Side-chain substitutions in a minibinder against phage shock protein A

The target is phage shock protein A from Micrococcaceae, or possibly one domain of it.

Target sequence: MDNYAKFLERLDAAIASLTKRRAVLMTAHDVVSSALKHNNSGLAQWAERKARLEESLRNGSMANGPRLKDLYDVSHKMESVFGGRAQRVAERLDTIRARMGDIDRSLQDLRMSKQKLTSSRKLAEERENLSRVVLGLAGTPDGSATATPDGGLREDLRAASEAVVLAEALLELKGD

Starting binder sequence: SKEEEKKEAESILNEAKETVESAIEELEALGETKKVAAVKEKGGAMIKEIEKAIEKGASVRQIARLVRELLRLVRIQVDS

The two are predicted to dock like this:
Amino acid sequence: MDNYAKFLERLDAAIASLTKRRAVLMTAHDVVSSALKHNNSGLAQWAERKARLEESLRNGSMANGPRLKDLYDVSHKMESVFGGRAQRVAERLDTIRARMGDIDRSLQDLRMSKQKLTSSRKLAEERENLSRVVLGLAGTPDGSATATPDGGLREDLRAASEAVVLAEALLELKGD
Amino acid sequence: SKEEEKKEAESILNEAKETVESAIEELEALGETKKVAAVKEKGGAMIKEIEKAIEKGASVRQIARLVRELLRLVRIQVDS
Repeated sequence: MDNYAKFLERLDAAIASLTKRRAVLMTAHDVVSSALKHNNSGLAQWAERKARLEESLRNGSMANGPRLKDLYDVSHKMESVFGGRAQRVAERLDTIRARMGDIDRSLQDLRMSKQKLTSSRKLAEERENLSRVVLGLAGTPDGSATATPDGGLREDLRAASEAVVLAEALLELKGD
Repeated sequence: SKEEEKKEAESILNEAKETVESAIEELEALGETKKVAAVKEKGGAMIKEIEKAIEKGASVRQIARLVRELLRLVRIQVDS
């Protein structure tokens, strides 16, 4: 039936588009996660250097007091630099994870709608075959015009939502 | 789209550039002048090659692989 074919194509296109976008985001996730590990390692190392310099200053190193204070000030600054960068990178990672979560929810909805539409198509084919045996050939309704998703994550998620809504509307028309 | 994938590849590269800059600052604070020069020279060359690959349309996966190699090179200098 033309209605089923067009809606199944829209669902498949949305699944393919979101799957590709998820793969791109997972790749970005891995890079940003590596950067977070680097900044956290730097933070830990400078925090330890700062602690050792505090101990050396407390023990009254005579010949190197001013030099040790300068090194302490550098270690304190570097600790702050890595801490700030780690925080910014962690926020970026959280954003990537939130976008992947949105995609996963949309993919779950799309897959469920595809399963429902495929089952409804199979039942409609069974009803049509039975009708041909008893009453002869009956006409079928046609589908509406198609639209393709636009680019961008937000547009892909919107297109996926539209595809789900249209599939559910078709299922309601076919007798729930 | 191709353009959105290119923007993601550029974002990954920019994250790596910030990490390289952090490593240079750390090596400078440690007085590792020779390592600073090595990171600037080799890191700069790799960054230019990655930028060229992005312009030629390399996939995000290809760019991420190159970026990981850049980050590995930088980590070796910092950790050695």

Nothing here has been tested at the bench, and all structures and effects on binding are computed predictions.

The first mutant, E26T, is predicted to leave binding about the same. Glu26, on binder helix 1, lies against the target's Trp46 and Phe82, hydrogen-bonds to Trp46 and forms a salt bridge with Arg49. The shorter, neutral threonine instead meets target Ala35 and hydrogen-bonds to Asn39, but the binder sits in a different pose, so this is not a simple local exchange. The starting design remains the parent sequence, which changes only when a mutant outperforms it.

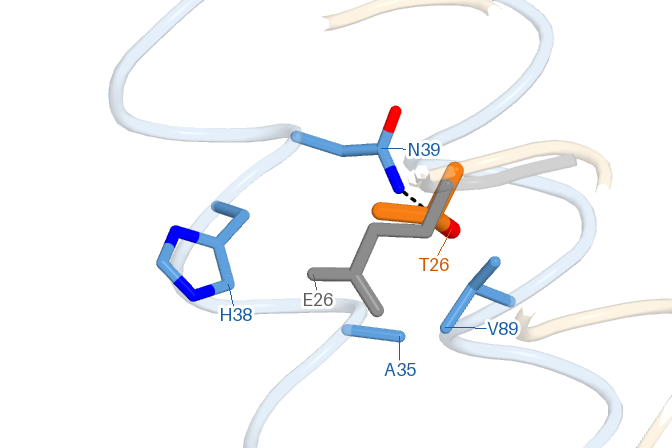
E26T near target Ala35, His38 and Asn39, with the old binder laid onto the new pose, the old side chain gray, the new one orange and target residues blue. The close-ups each come from a single predicted structure, whose polar contacts are dashed; the text goes by what most predictions agree on, which may be fewer bonds.

S22K is predicted to impair binding severely. Binder Ser22 rests against the target's Phe82 and Arg85 and hydrogen-bonds to the arginine. With lysine, no reliable pose emerges. A long, positive side chain probably suits neither the available space nor the neighboring charge.

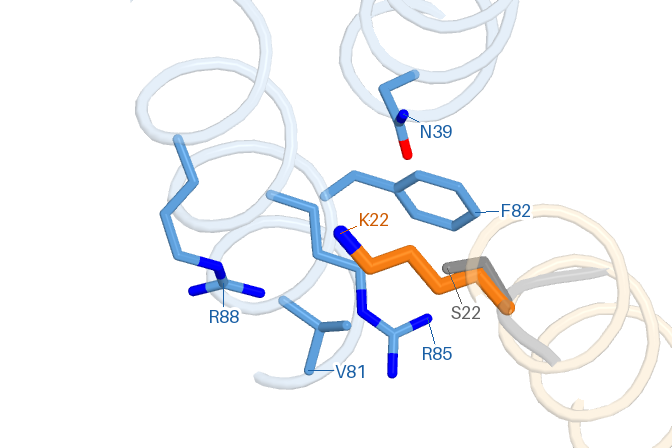
S22K laid onto the earlier pose, near target Val81, Phe82 and Arg85.

With E4G, computed binding hardly moves. Glu4, near the start of helix 1, pairs with target Arg21, which glycine only grazes. Meanwhile, binder Glu5 gains contact with target Val24, and binder Glu18 pairs with target Arg92. The original salt bridge appears dispensable, perhaps because these contacts compensate. The parent sequence keeps Glu4.

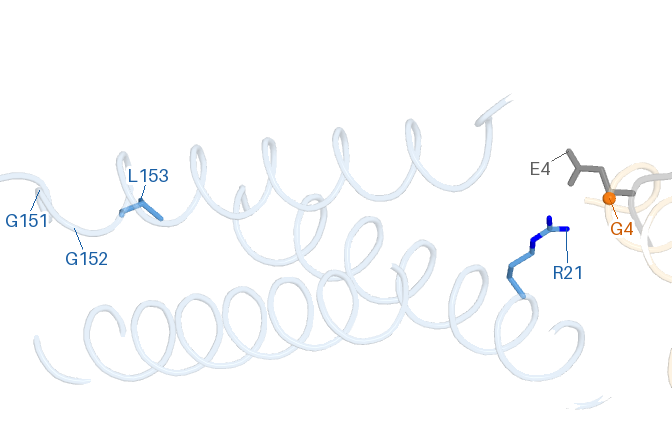
E4G near target Arg21 and Gly152.

E8L is expected to reduce affinity sharply. Binder Glu8 lies against the target's Val24 and Ala28, nonpolar neighbors that might seem to invite leucine, yet the mutant has no dependable placement. Those contacts do not explain the loss, although the carboxylate or the unbranched stem of glutamate may matter.

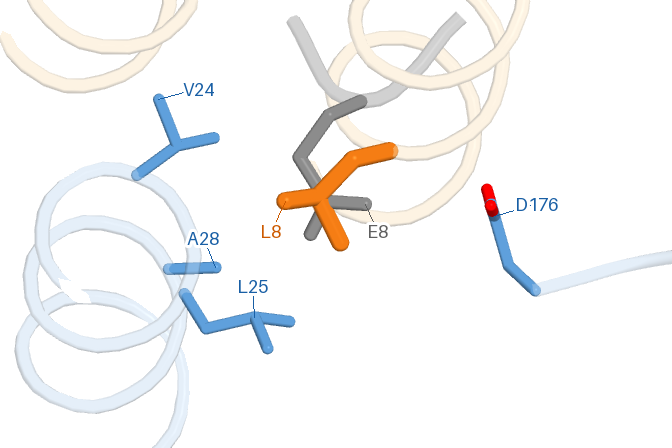
E8L near target Val24, Leu25 and Ala28.

Computed binding falls steeply with E26Y. The binder cannot be placed with confidence once tyrosine replaces the glutamate that engages target Trp46, Phe82 and Arg49. Since threonine is tolerated, albeit in another pose, the bulky ring is a likelier cause than loss of charge alone.

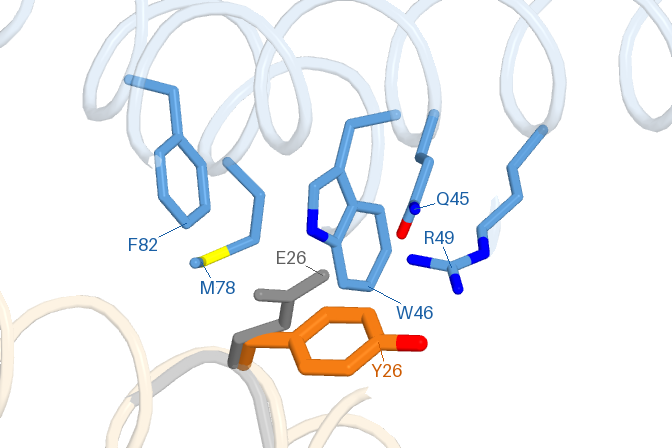
E26Y laid onto the earlier pose, near target Trp46, Arg49, Met78 and Phe82.

E15S makes little difference to predicted affinity. Binder Glu15 contacts target Ala35 and forms a salt bridge with Arg92, whereas serine only skims them and Val32. Neighboring contacts shift: for example, binder Thr19 gains a hydrogen bond to target Asn39, while binder Ala29 loses touch with target Trp46. Position 15 seems not to need a charge, but serine is not carried forward.

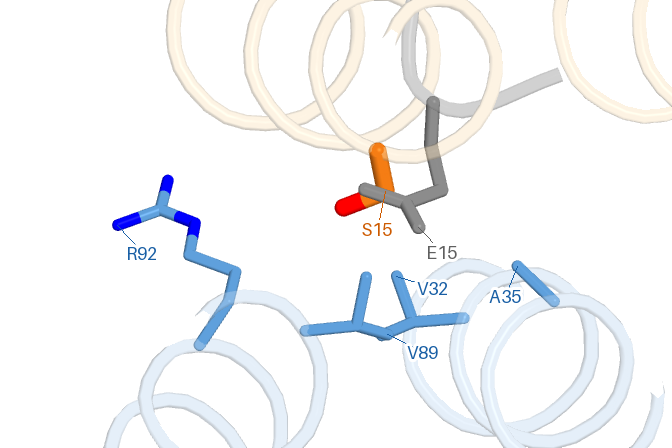
E15S near target Val32, Ala35, Val89 and Arg92.

A64Q is predicted to diminish binding greatly. Ala64, on binder helix 3, makes only glancing contact with the target's Thr27 and Val31, and the glutamine mutant yields no trustworthy pose. Light contact need not mean spare room, since a small residue may be what lets two helices approach closely.

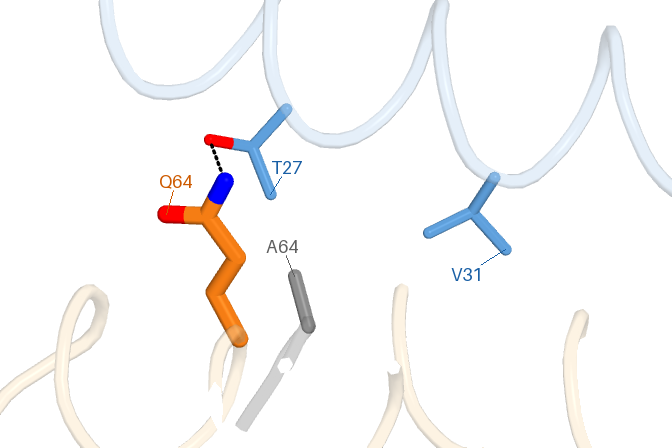
A64Q near target Thr27 and Val31.

Affinity is expected to hold steady with E25I. Binder Glu25 forms a salt bridge with target Arg85, while isoleucine lies against target Met78. Trading an ion pair for a nonpolar contact appears to be an even exchange, and the parent sequence stays as it is.

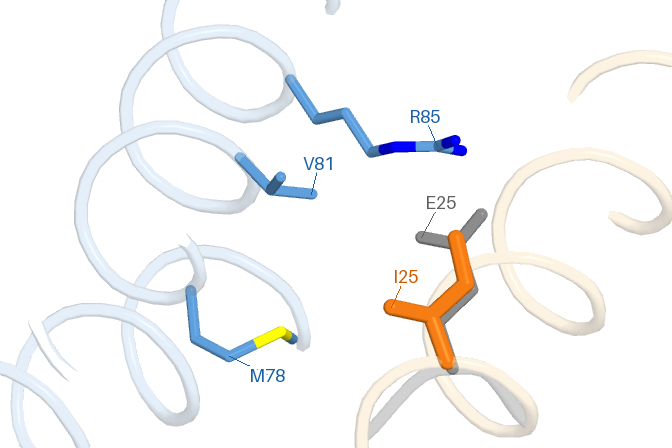
E25I near target Met78, Val81 and Arg85.

A64E is predicted to impair binding, though less than A64Q. Alanine's light contact with target Thr27 and Val31 again gives way to an uncertain pose. Both the neutral and the charged replacement are longer and more polar than alanine, which suggests that size or polarity is the difficulty.

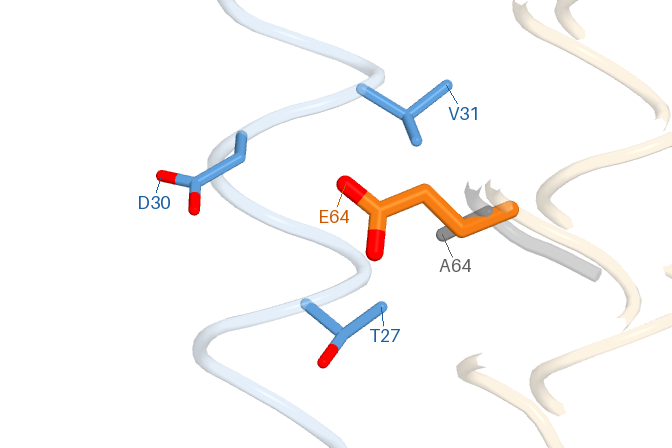
A64E near target Thr27, Asp30 and Val31.

For V60K, computed binding goes down markedly. Val60, on binder helix 3, nestles against the target's Val24 and Thr27, and no convincing pose is found with lysine. The substitution probably spoils a compact nonpolar contact, and it may also bring a positive charge near target Lys20 and Arg21.

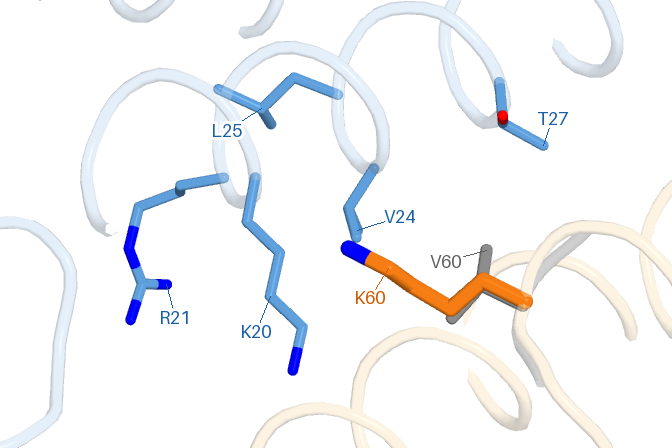
V60K laid onto the earlier pose, near target Lys20, Arg21, Val24 and Thr27.

V67I is predicted to improve binding. Position 67, also on helix 3, only brushes target Val31 with either side chain, so direct contact does not account for the gain. Elsewhere, binder Glu8 acquires a salt bridge with target Arg92, and binder Glu15 loses contact with target Ala35. The added methylene group may subtly adjust how the helices sit. This mutant becomes the parent sequence.

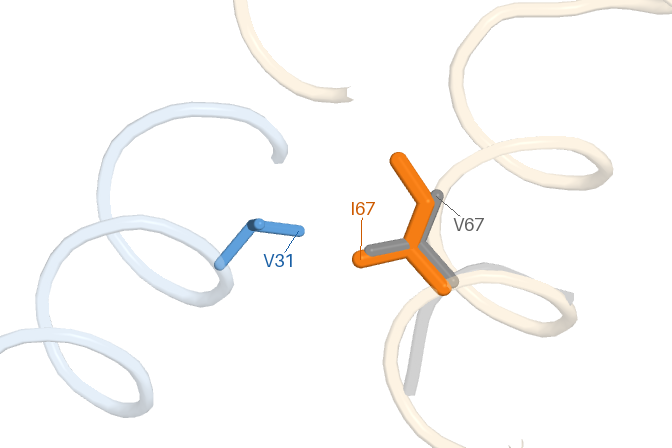
V67I beside target Val31.

T19G is expected to reduce affinity substantially. Thr19, midway along binder helix 1, rests on target His38, and the glycine mutant has no well-defined pose. Glycine removes the contacting side chain and tends to destabilize helices, so either effect could be responsible.

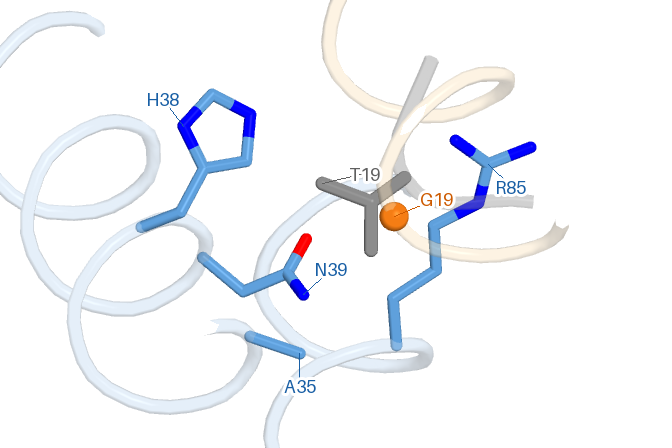
T19G near target Ala35, His38 and Asn39.

Computed binding goes up with E15V. Binder position 15 gives up its salt bridge with target Arg92, and the valine settles against target Val89. Binder Thr19 gains a hydrogen bond to target Asn39, and binder Glu21 pairs with target Arg85, while binder Glu4 trades target Arg21 for Gly152. Serine brought no benefit in the earlier background, so nonpolar contact is a more plausible explanation than removal of charge, though the other shifts may contribute. Val15 joins Ile67 in the parent sequence.

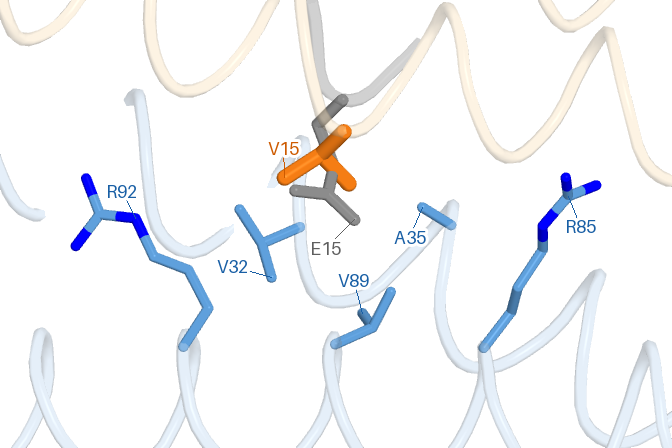
E15V near target Val32, Ala35, Val89 and Arg92.

S22T is predicted to boost binding. Threonine preserves serine's contact with target Phe82 and its hydrogen bond to Arg85, though it no longer lies against that arginine. Binder Glu4 returns from target Gly152 to Arg21, while the bond from binder Thr19 to target Asn39 and the bridge from binder Glu26 to target Arg49 disappear. Unlike lysine, threonine stays small and keeps the hydroxyl, and its extra methyl group may fit better beside the aromatic ring. The parent sequence takes on Thr22.

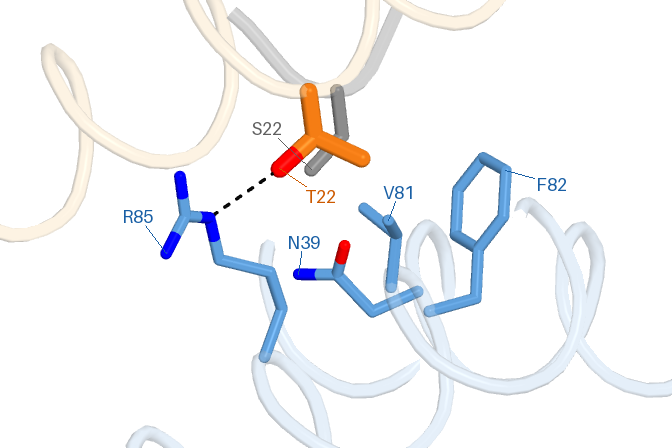
S22T near target Val81, Phe82 and Arg85.

I12L is predicted to diminish binding. On binder helix 1, both isomers contact the target's Ala28 and Val31, so the partners alone do not explain the difference. Isoleucine branches closer to the backbone and may match this surface more snugly. Ile12 is retained.

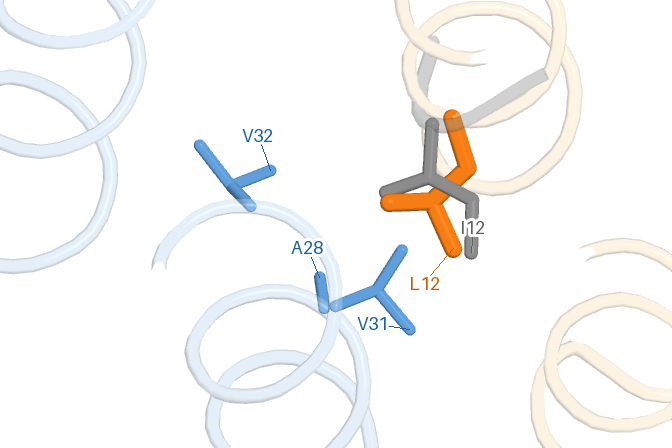
I12L near target Ala28, Val31 and Val32.

S11E leaves computed binding essentially unchanged. Binder Ser11 hydrogen-bonds to target Arg92, while glutamate lies along that arginine and forms a salt bridge with it. Binder Glu26 also regains its pairing with target Arg49. Exposed ion pairs compete with water, which may be why these bring no net gain, and Ser11 stays.

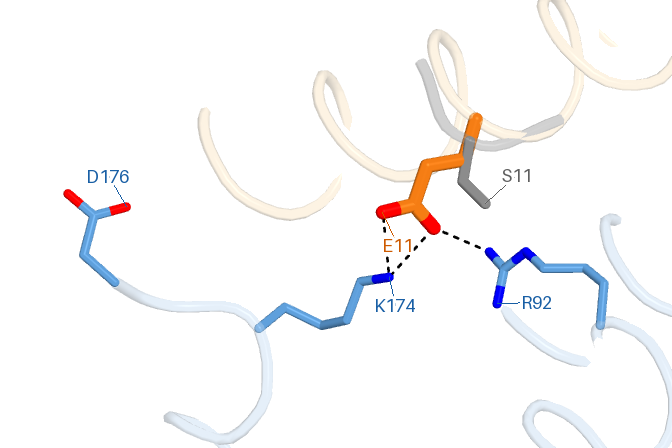
S11E near target Arg92, Lys174 and Asp176.

The best design overall carries E15V, S22T and V67I. It has a confidently modelled interface and is predicted to bind far better than the starting design.

Final binder sequence: SKEEEKKEAESILNVAKETVETAIEELEALGETKKVAAVKEKGGAMIKEIEKAIEKGASVRQIARLIRELLRLVRIQVDS

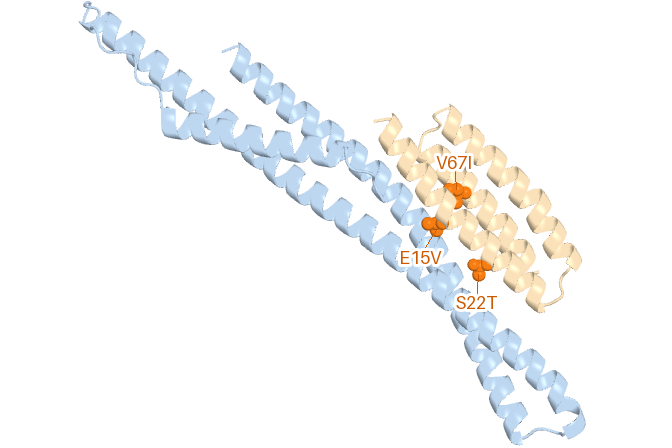
The whole final complex, with the target pale blue, the binder pale orange and the side chains that differ from the start shown as orange spheres.

Against this target, the predictions favor an interface carried mainly by binder helix 1, with support from helix 3. On helix 1, they favor glutamate at 8 beside target Val24, Ala28, Arg21 and Arg92, isoleucine at 12 against Ala28 and Val31, and threonine at 19 against His38. Position 22 does best with a small hydroxyl side chain, preferably threonine, at target Phe82 and Arg85. Glutamate at 26, together with binder Ala29 and Leu30, covers the target patch formed by Trp46, Met78 and Phe82. Valine is favored at 15, although its contact with target Val89 is not evident in the final model. On helix 3, the preference is for compact nonpolar residues: valine at 60 against target Val24 and Thr27, alanine at 64 and isoleucine at 67.

The predictions disfavor lysine at 22 or 60, longer polar residues at 64, tyrosine at 26, glycine at 19 and leucine at 8 or 12. Salt bridges from positions 4, 11, 15 and 25 appear optional, and the predicted gains come from modestly sized side chains that add nonpolar surface.